A phenylalanine, the only aromatic residue in a site rich in leucine, lysine and arginine, marked the surface of regulatory protein RecX from Leptothrix cholodnii that was paired with a 64-residue minibinder. All structures and binding outcomes described here came from computation, and none was measured.

Target sequence: MASNRPQLSLKGRALKYLAAREHSRAELARKLAPHAGDPAEIEAVLDDLQARGFLSEARYVASVVHRRAERFGVARIRQELLSKGTPADQMTDALDALRTTELERARELWRRRFGQPPADAREAARQNRFLMSRGFSSDVVRQVLRLADHEHDHDNT

Starting binder sequence: DEEEEEEEFVERAEENPVLGEAATIYKSLRRRSRRAMREGDFEMAEILARKMEFLEEIVEELLE

The predicted pose of the binder on its target:
């Protein structure tokens, strides 16, 4: 007999992934593909899980935002959602809300990581590069560094 | 009660090597459900509890 260990059904495997965290429909379909002989079987499983409320694009988007928003800007969060196959119309409201708070979130990250305005142009370039690498827009990063200078001017140095 | 039933499910699954993966999944769901309850996210806690019940159904089908 070939090595044939009993395995969870396709639904059981899907539930295994959903037990760990929320998933987009597209990501879950990709994870199930090696375990199904027929794409129609995958779609039927995903339809059933969605009807039961166990699979939700909205909860997936919210989970990504919850995990990332304190440390990343909108561009990086959008990249993660796109990489997981989230439909554009399912992320619009979340991305709009993230844009509204992006400056505040970048200021909080800057305060935790640096806490002091840059002393010279070299340090300003370093702080700028750090915030840009997290996906904050150049306009937001510029404002963060300008506001940091104004806030610091009221402290005796 | 529910705690006793949950413990019996896990013990039964751990005794059967085929079901060891199911026990791991069940424990993960239970942990997340308890956390959601502590954080006041009762909608998430309910969804997680329903996933646990669904897992039990899947396991029972495997044992038939």
């Amino acid at each position: 007999m070939a090595s044939n260990r009993p395995q969870l059904s396709l639904k059981g495997r899907a539930l295994k992934y959903l037990a760990a965290r929320e998933h987009s429909r597209a990501e879950l379909a990709r994870k199930l593909a090696p375990h199904a002989g027929d794409p129609a079987e995958i779609e039927a499983v995903l339809d059933d899980l969605q009807a039961r409320g166990f699979l939700s694009e909205a909860r997936y988007v919210a989970s990504v935002v919850h995990r990332r928003a304190e440390r990343f800007g909108v561009a990086r969060i959008r990249q993660e959602l796109l990489s997981k196959g989230t439909p554009a119309d399912q992320m619009t409201d979340a991305l709009d809300a993230l844009r509204t708070t992006e400056l505040e979130r970048a200021r909080e990250l800057w305060r935790r990581r640096f806490g002091q305005p840059p002393a010279d142009a070299r340090e300003a370039a370093r702080q700028n590069r750090f915030l840009m690498s997290r996906g904050f827009s150049s306009d937001v990063v510029r404002q963060v560094l300008r506001l940091a200078d104004h806030e610091h001017d009221h402290d005796n140095t | 009660d529910e705690e006793e039933e949950e413990e019996e499910f896990v013990e039964r699954a751990e005794e059967n090597p085929v079901l060891g993966e199911a026990a791991t999944i069940y424990k993960s769901l239970r942990r997340r459900s308890r956390r959601a309850m502590r954080e006041g996210d009762f909608e998430m806690a309910e969804i997680l509890a329903r996933k646990m019940e669904f897992l039990e159904e899947i396991v029972e089908e495997l044992l038939e």

In the starting model, the binder's third helix lay across that residue, target Phe54, and the nearby Leu15. Its second helix ran along target Leu8, Lys16 and Ala19, with binder Glu21 forming a salt bridge to Lys16 and binder Arg32 hydrogen-bonding to the target backbone at Leu18 and Ala19. Each candidate was made by mutating the template, meaning the best binder design up to that point.

## Candidate 1: R50G/L62M

With R50G/L62M in place, the binder was predicted to bind less well, though with some doubt. In the third helix, Arg50 had hydrogen-bonded to the backbone of target Arg52 and rested against target Phe54, whereas glycine only grazed the ring. Met62, like the leucine before it, hardly reached target Gln7 and Leu8. Neither mutation was isolated, and the starting design remained the template.

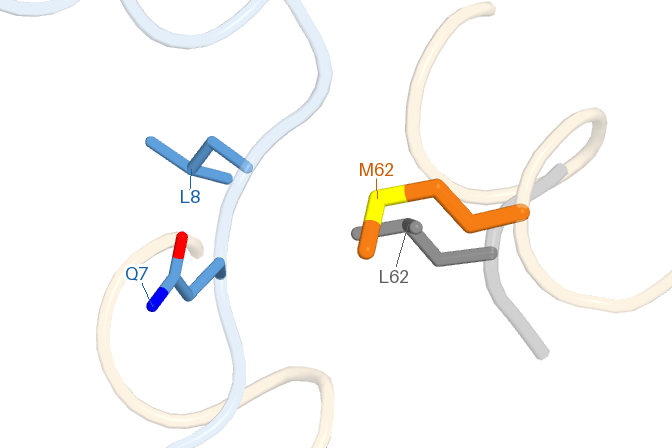
L62M near target Gln7 and Leu8, with the old side chain in gray, the new one in orange and target residues in blue. These views use one predicted model apiece and draw its polar contacts as dashes; the discussion ignores those that don't recur across predictions.

## Candidate 2: S28R/K51M

S28R/K51M amounted to a large downgrade in predicted binding. Ser28 in the second helix had brushed target Ala19, and Lys51 in the third had lain against target Leu15 and Phe54. The mutant could not be placed reliably on the target, so no new contacts were available to explain the loss. It was set aside.

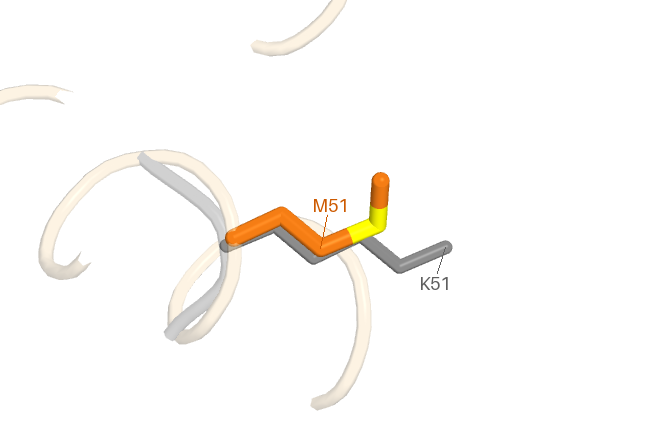
K51M, with the old binder laid onto the new pose and no target residue close enough to draw.

## Candidate 3: V18D/T24A/K51M

As a variant of the template, V18D/T24A/K51M was predicted to be a far stronger binder. Met51 kept the lysine's contacts with target Leu15 and Phe54, added Leu18, and removed a positive charge close to target Arg59. Asp18, in a loop, met target Pro6 as valine had, and binder position 24 stayed off the interface.

An uncharged side chain plausibly suited this hydrophobic patch with its basic rim. However, K51M had also been part of the previous candidate and could not be credited alone. All three mutations entered the template.

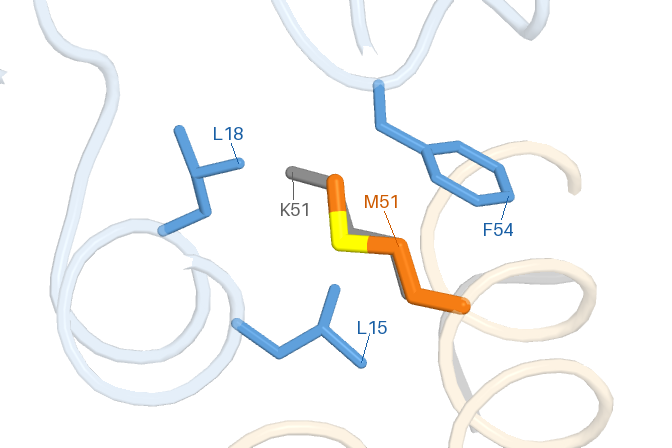
K51M among target Leu15, Leu18 and Phe54.

## Candidate 4: D18Y/E64Q

Relative to the template, D18Y/E64Q did not appreciably alter the modelled association. Tyr18 reached target Arg5 as well as Pro6, while the terminal Gln64 made no lasting contact. Binder Pro17 lost its backbone hydrogen bond to target Arg5, and binder Ile58 left target Lys11, possibly offsetting the ring's added packing. The template stood.

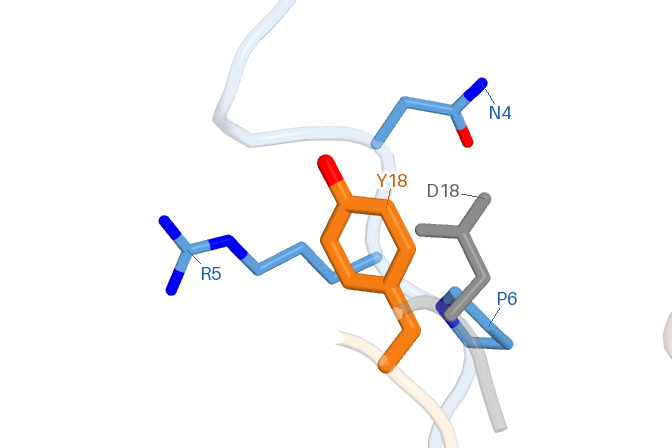
D18Y beside target Asn4, Arg5 and Pro6.

## Candidate 5: P17Y/I47M

For predicted binding, P17Y/I47M was detrimental. Tyrosine at loop position 17 gave up the backbone hydrogen bond to target Arg5 and found no replacement. Met47 in the third helix touched target Phe54 as well as Arg59, but binder Met51 lost target Leu15. New contacts elsewhere with target Pro6, Gln7 and Ala20 apparently did not compensate, and the pair was dropped.

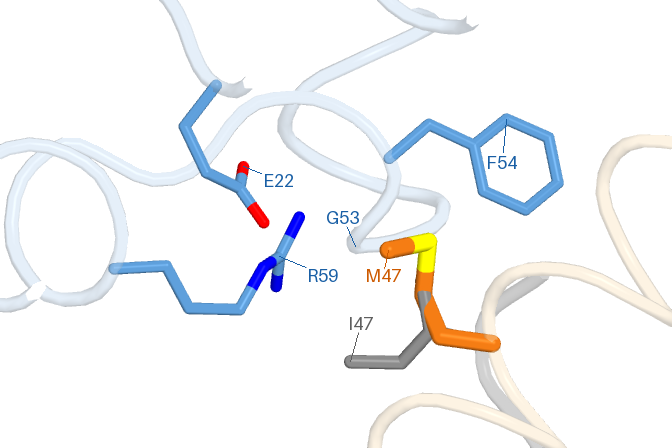
I47M with target Glu22, Gly53, Phe54 and Arg59.

## Candidate 6: S28E/R50G

Computed affinity after S28E/R50G was essentially unchanged. Glu28 leaned against target Ala19, whose backbone the template's serine had hydrogen-bonded. Gly50 gave up the bond to target Arg52, and binder Met51 drew away from target Leu18. These polar links seemed dispensable, perhaps because exposed hydrogen bonds compete with water. Neither mutation was kept.

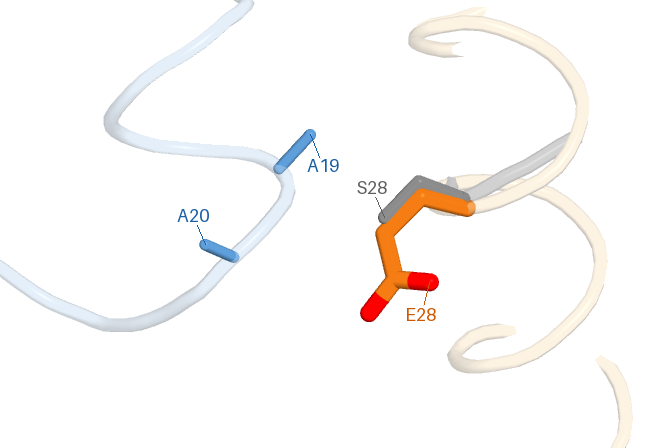
S28E next to target Ala19 and Ala20.

## Candidate 7: S28R/F54L

With S28R/F54L in place, the binder was expected to bind slightly better. Arg28 exchanged the serine's hydrogen bond for packing across target Ala19 and Ala20, small residues that leave room for a long side chain. In the third helix, Leu54 preserved the contacts with target Lys11, Leu15, Arg52 and Phe54. Both mutations joined the template. Arg28 and Met51 now coexisted, so their poor result in candidate 2 apparently depended on the surrounding sequence.

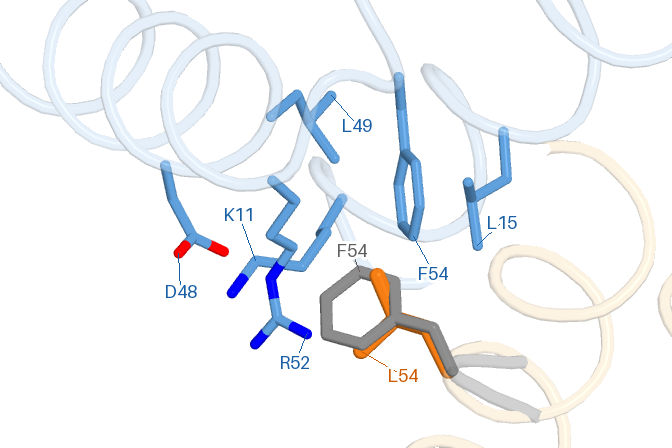
Binder F54L among target Lys11, Leu15, Asp48, Leu49, Arg52 and Phe54.

## Candidate 8: I58L/L62M

I58L/L62M was a slight upgrade to predicted binding. Near the end of the third helix, Leu58 met target Lys11 as isoleucine had. Met62 reached target Pro6 and Leu8, where leucine had made no steady contact. The longer, flexible side chain offered a likely explanation, though it was not tested alone. Both were carried forward.

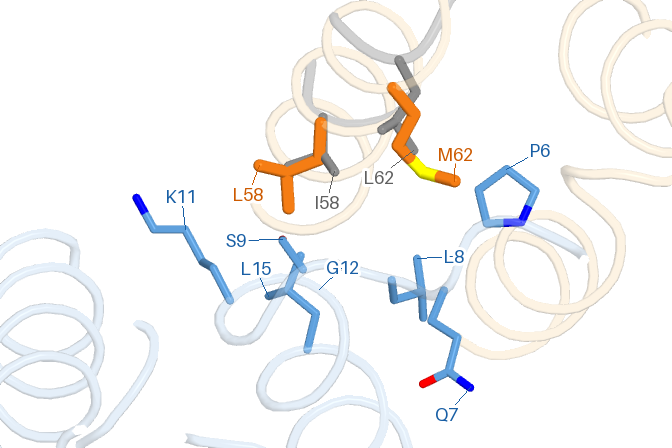
I58L and L62M along target Pro6 to Ser9, Lys11, Gly12 and Leu15.

## Candidate 9: A22V/R28F

The A22V/R28F variant was predicted to be a far weaker binder than the template. In the second helix, Ala22 had just reached target Leu8, and Arg28 had covered target Ala19 and Ala20. No dependable bound arrangement emerged, leaving the cause unresolved, although β-branched valine generally suits helices less well than alanine. The template was retained.

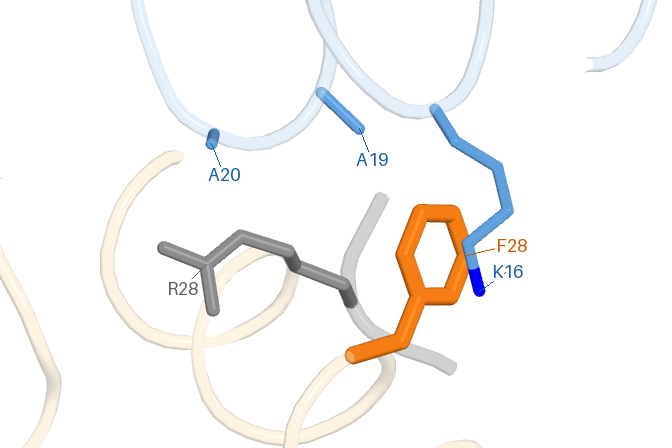
R28F with target Lys16, Ala19 and Ala20.

## Candidate 10: M51Y/M62F

Relative to the template, M51Y/M62F greatly weakened the computed association. Met51 had fitted against target Leu15, Leu18 and Phe54, and Met62 against target Pro6 and Leu8. Rigid rings may have been unable to follow surfaces that methionine could adapt to, but the mutant's position was too uncertain to confirm this or single out either change. Both were discarded.

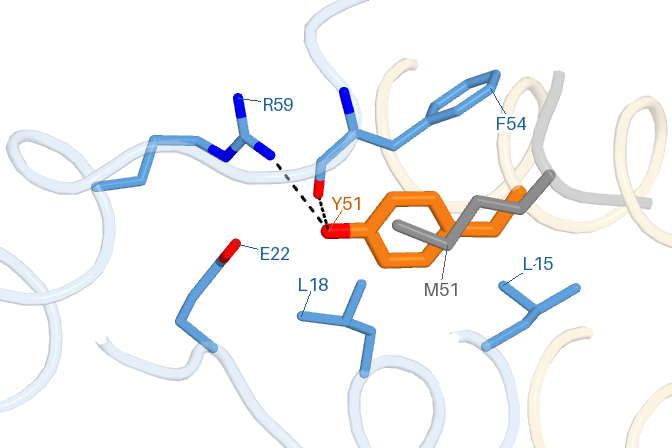
M51Y with target Leu15, Leu18, Glu22, Phe54 and Arg59.

## Candidate 11: E8A/R50G

For modelled binding, E8A/R50G was about neutral. Position 8, in the binder's first helix, had no stable target contact with either side chain. Gly50 again lost the hydrogen bond to target Arg52 and most of the contact with target Phe54, suggesting that the arginine contributed little overall. The template did not change.

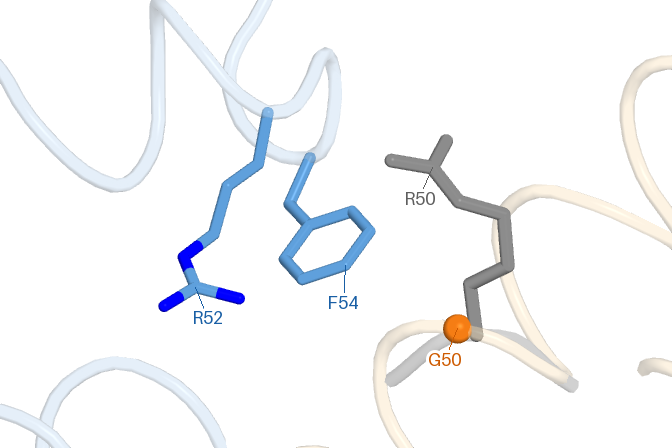
R50G beside target Arg52 and Phe54.

## Candidate 12: E21L/M44Y

Predicted affinity after E21L/M44Y stayed about the same. Leu21 still touched target Leu8 but could not form the salt bridge to Lys16. In the third helix, Tyr44 hydrogen-bonded to target Glu22 and lay against Arg59, both of which methionine had only skimmed. Binder Asp18 gained a salt bridge to target Arg5, while binder Ile47 lost Arg59. Gains and losses may have cancelled, and neither mutation was adopted.

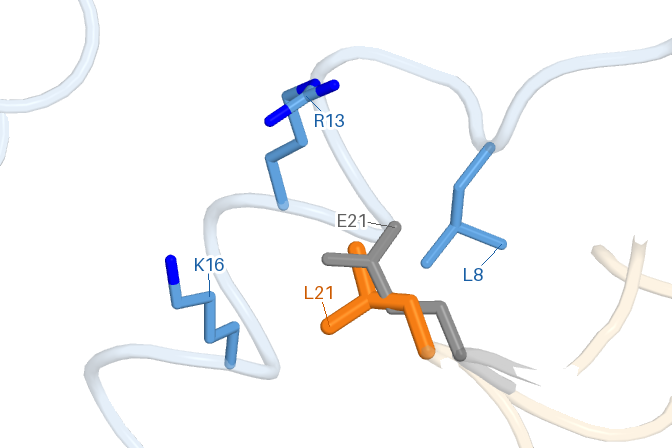
E21L near target Leu8, Arg13 and Lys16.

## Candidate 13: E21W/A22F/L29I/L54W

With E21W/A22F/L29I/L54W in place, the binder was predicted to bind worse. Trp21 and Phe22 both contacted target Leu8, Ile29 stayed on target Ala19, and Trp54 extended to target Leu49. However, the salt bridge to target Lys16 disappeared, binder Arg28 lost target Ala20, and binder Met51 lost target Leu18. The combined bulk may have disturbed how the helices sat. The candidate was not kept.

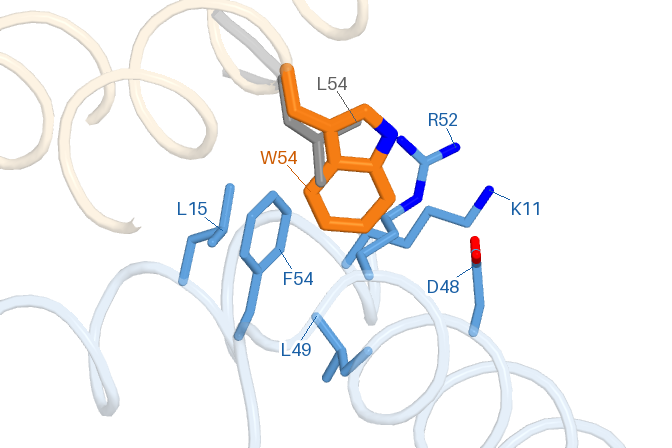
Binder L54W among target Lys11, Leu15, Asp48, Leu49, Arg52 and Phe54.

## Candidate 14: D1S/R28E/R50G/M62R

D1S/R28E/R50G/M62R amounted to a neutral change in predicted binding. Arg62 traded packing against target Pro6 and Leu8 for a hydrogen bond to the backbone of target Gln7. Glu28 held target Ala19 but not Ala20, Gly50 released target Arg52, and Ser1 lay outside the interface. Positions 28 and 62 thus appeared to accept varied chemistry. The template stayed as it was.

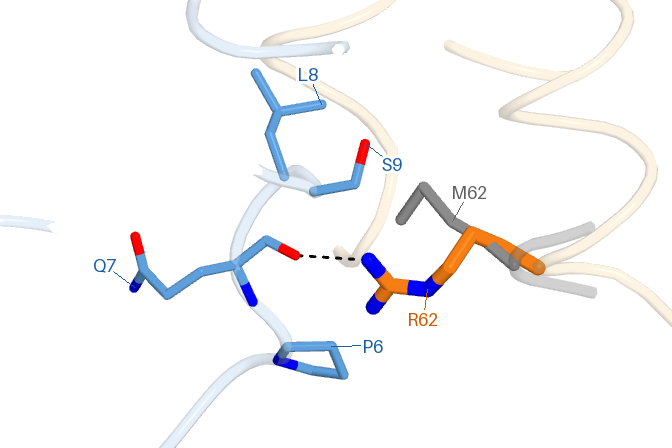
M62R alongside target Pro6, Gln7, Leu8 and Ser9.

## Candidate 15: A13V/L54F

As a variant of the template, A13V/L54F was modelled as a roughly equal binder. Val13 in the first helix did not engage the target. Phenylalanine at binder position 54 met the same target residues as leucine, suggesting that either filled the space adequately. Binder Asp18 shifted from target Pro6 to a salt bridge with Arg5. Neither mutation was retained.

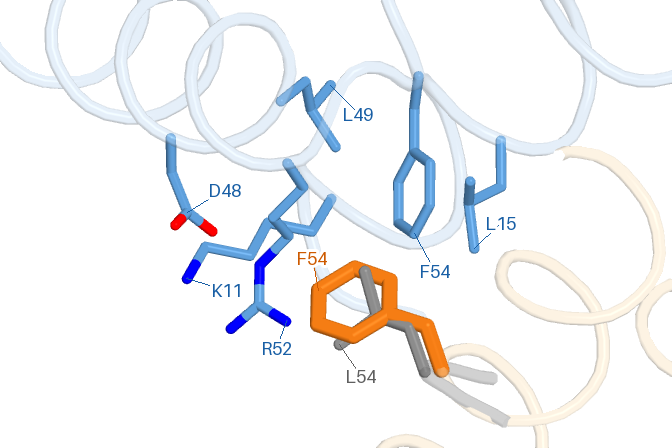
Binder L54F with target Lys11, Leu15, Asp48, Leu49, Arg52 and Phe54.

## Candidate 16: D1S/E7D/M37K/R50G

Relative to the template, D1S/E7D/M37K/R50G slightly strengthened the predicted association. Binder positions 1, 7 and 37 made no persistent target contact before or after. Gly50 lost the hydrogen bond to target Arg52, and binder Met51 lost target Leu18, so the contacts did not explain the gain. All four mutations passed into the template.

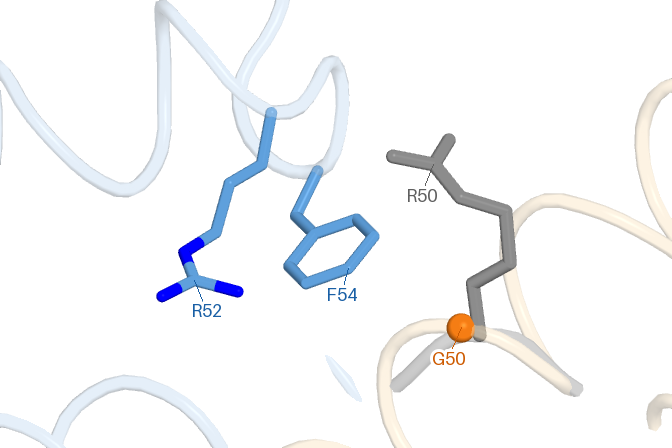
R50G near target Arg52 and Phe54.

## Candidate 17: D18Y/L48Y/G50R/L54F

For computed binding, D18Y/L48Y/G50R/L54F was approximately neutral. Arg50 recovered its hydrogen bond to target Arg52 and its packing against target Phe54, and Tyr18 added target Arg5. Binder position 54 kept its partners, while Tyr48 had none. Once more, extra contacts at positions 18 and 50 came without a clear benefit, and the template stood.

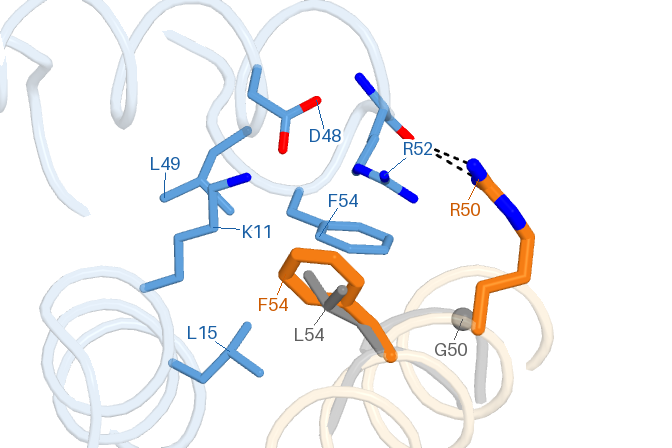
Binder L54F and G50R with target Lys11, Leu15, Asp48, Leu49, Arg52 and Phe54.

## Candidate 18: A22E/I25M

Expected affinity after A22E/I25M was reduced. In the second helix, Glu22 pressed against target Leu8, and Met25 spread from target Lys16 to Leu8 and Leu15. Meanwhile binder Glu21, Arg28 and Leu55 lost target Leu8, Ala19 and Leu15, respectively. The longer side chains may have displaced their neighbours, and a carboxylate is a poor partner for leucine. Both mutations were dropped.

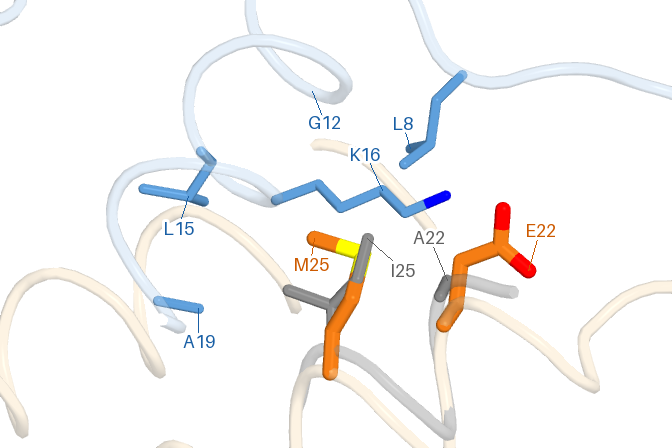
I25M and A22E with target Leu8, Gly12, Leu15, Lys16 and Ala19.

## The final design and what the predictions favored

Candidate 16 was the best design overall, with a confidently modelled interface and far better predicted binding than the start. It carried D1S/E7D/V18D/T24A/S28R/M37K/R50G/K51M/F54L/I58L/L62M.

Final binder sequence: SEEEEEDEFVERAEENPDLGEAAAIYKRLRRRSRRAKREGDFEMAEILAGMMELLEELVEEMLE

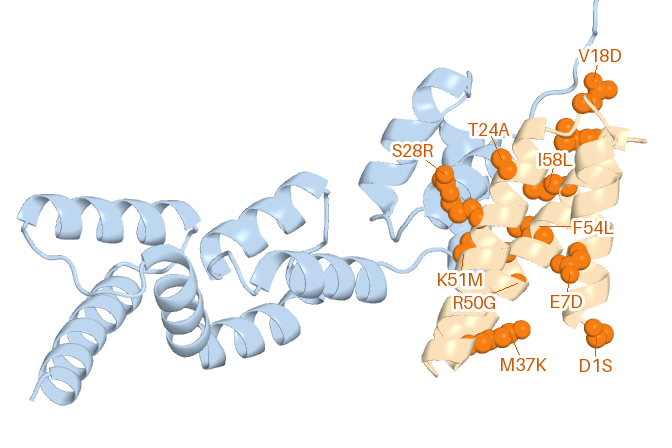
The final complex, with the target in pale blue, the binder in pale orange and side chains that differ from the start as orange spheres.

The predictions favored a hydrophobic face on the binder's third helix, with Ile47, Met51, Leu54, Leu55 and Leu58 covering target Leu15, Phe54 and the surrounding basic side chains. The one large gain came when flexible, uncharged methionine replaced Lys51 near target Arg59, together with V18D and T24A. Binder position 54 accepted leucine or phenylalanine, and position 62 suited a long, flexible side chain able to reach the target loop from Pro6 to Leu8.

On the second helix, the favored design kept a small Ala22, placed acidic Glu21 and aliphatic Ile25 against target Lys16, and gathered Arg28, Leu29 and the hydrogen-bonding Arg32 around target Ala19. Arg32 was never varied, whereas the Glu21 salt bridge and the Arg50 hydrogen bond could each be lost in some combinations without a predicted penalty.

The predictions disfavored every candidate that enlarged binder Ala22, as well as those pairing aromatic rings at positions 51 and 62 or combining P17Y with I47M. Because these mutations always arrived with others, the caution applied most firmly to the combinations tested.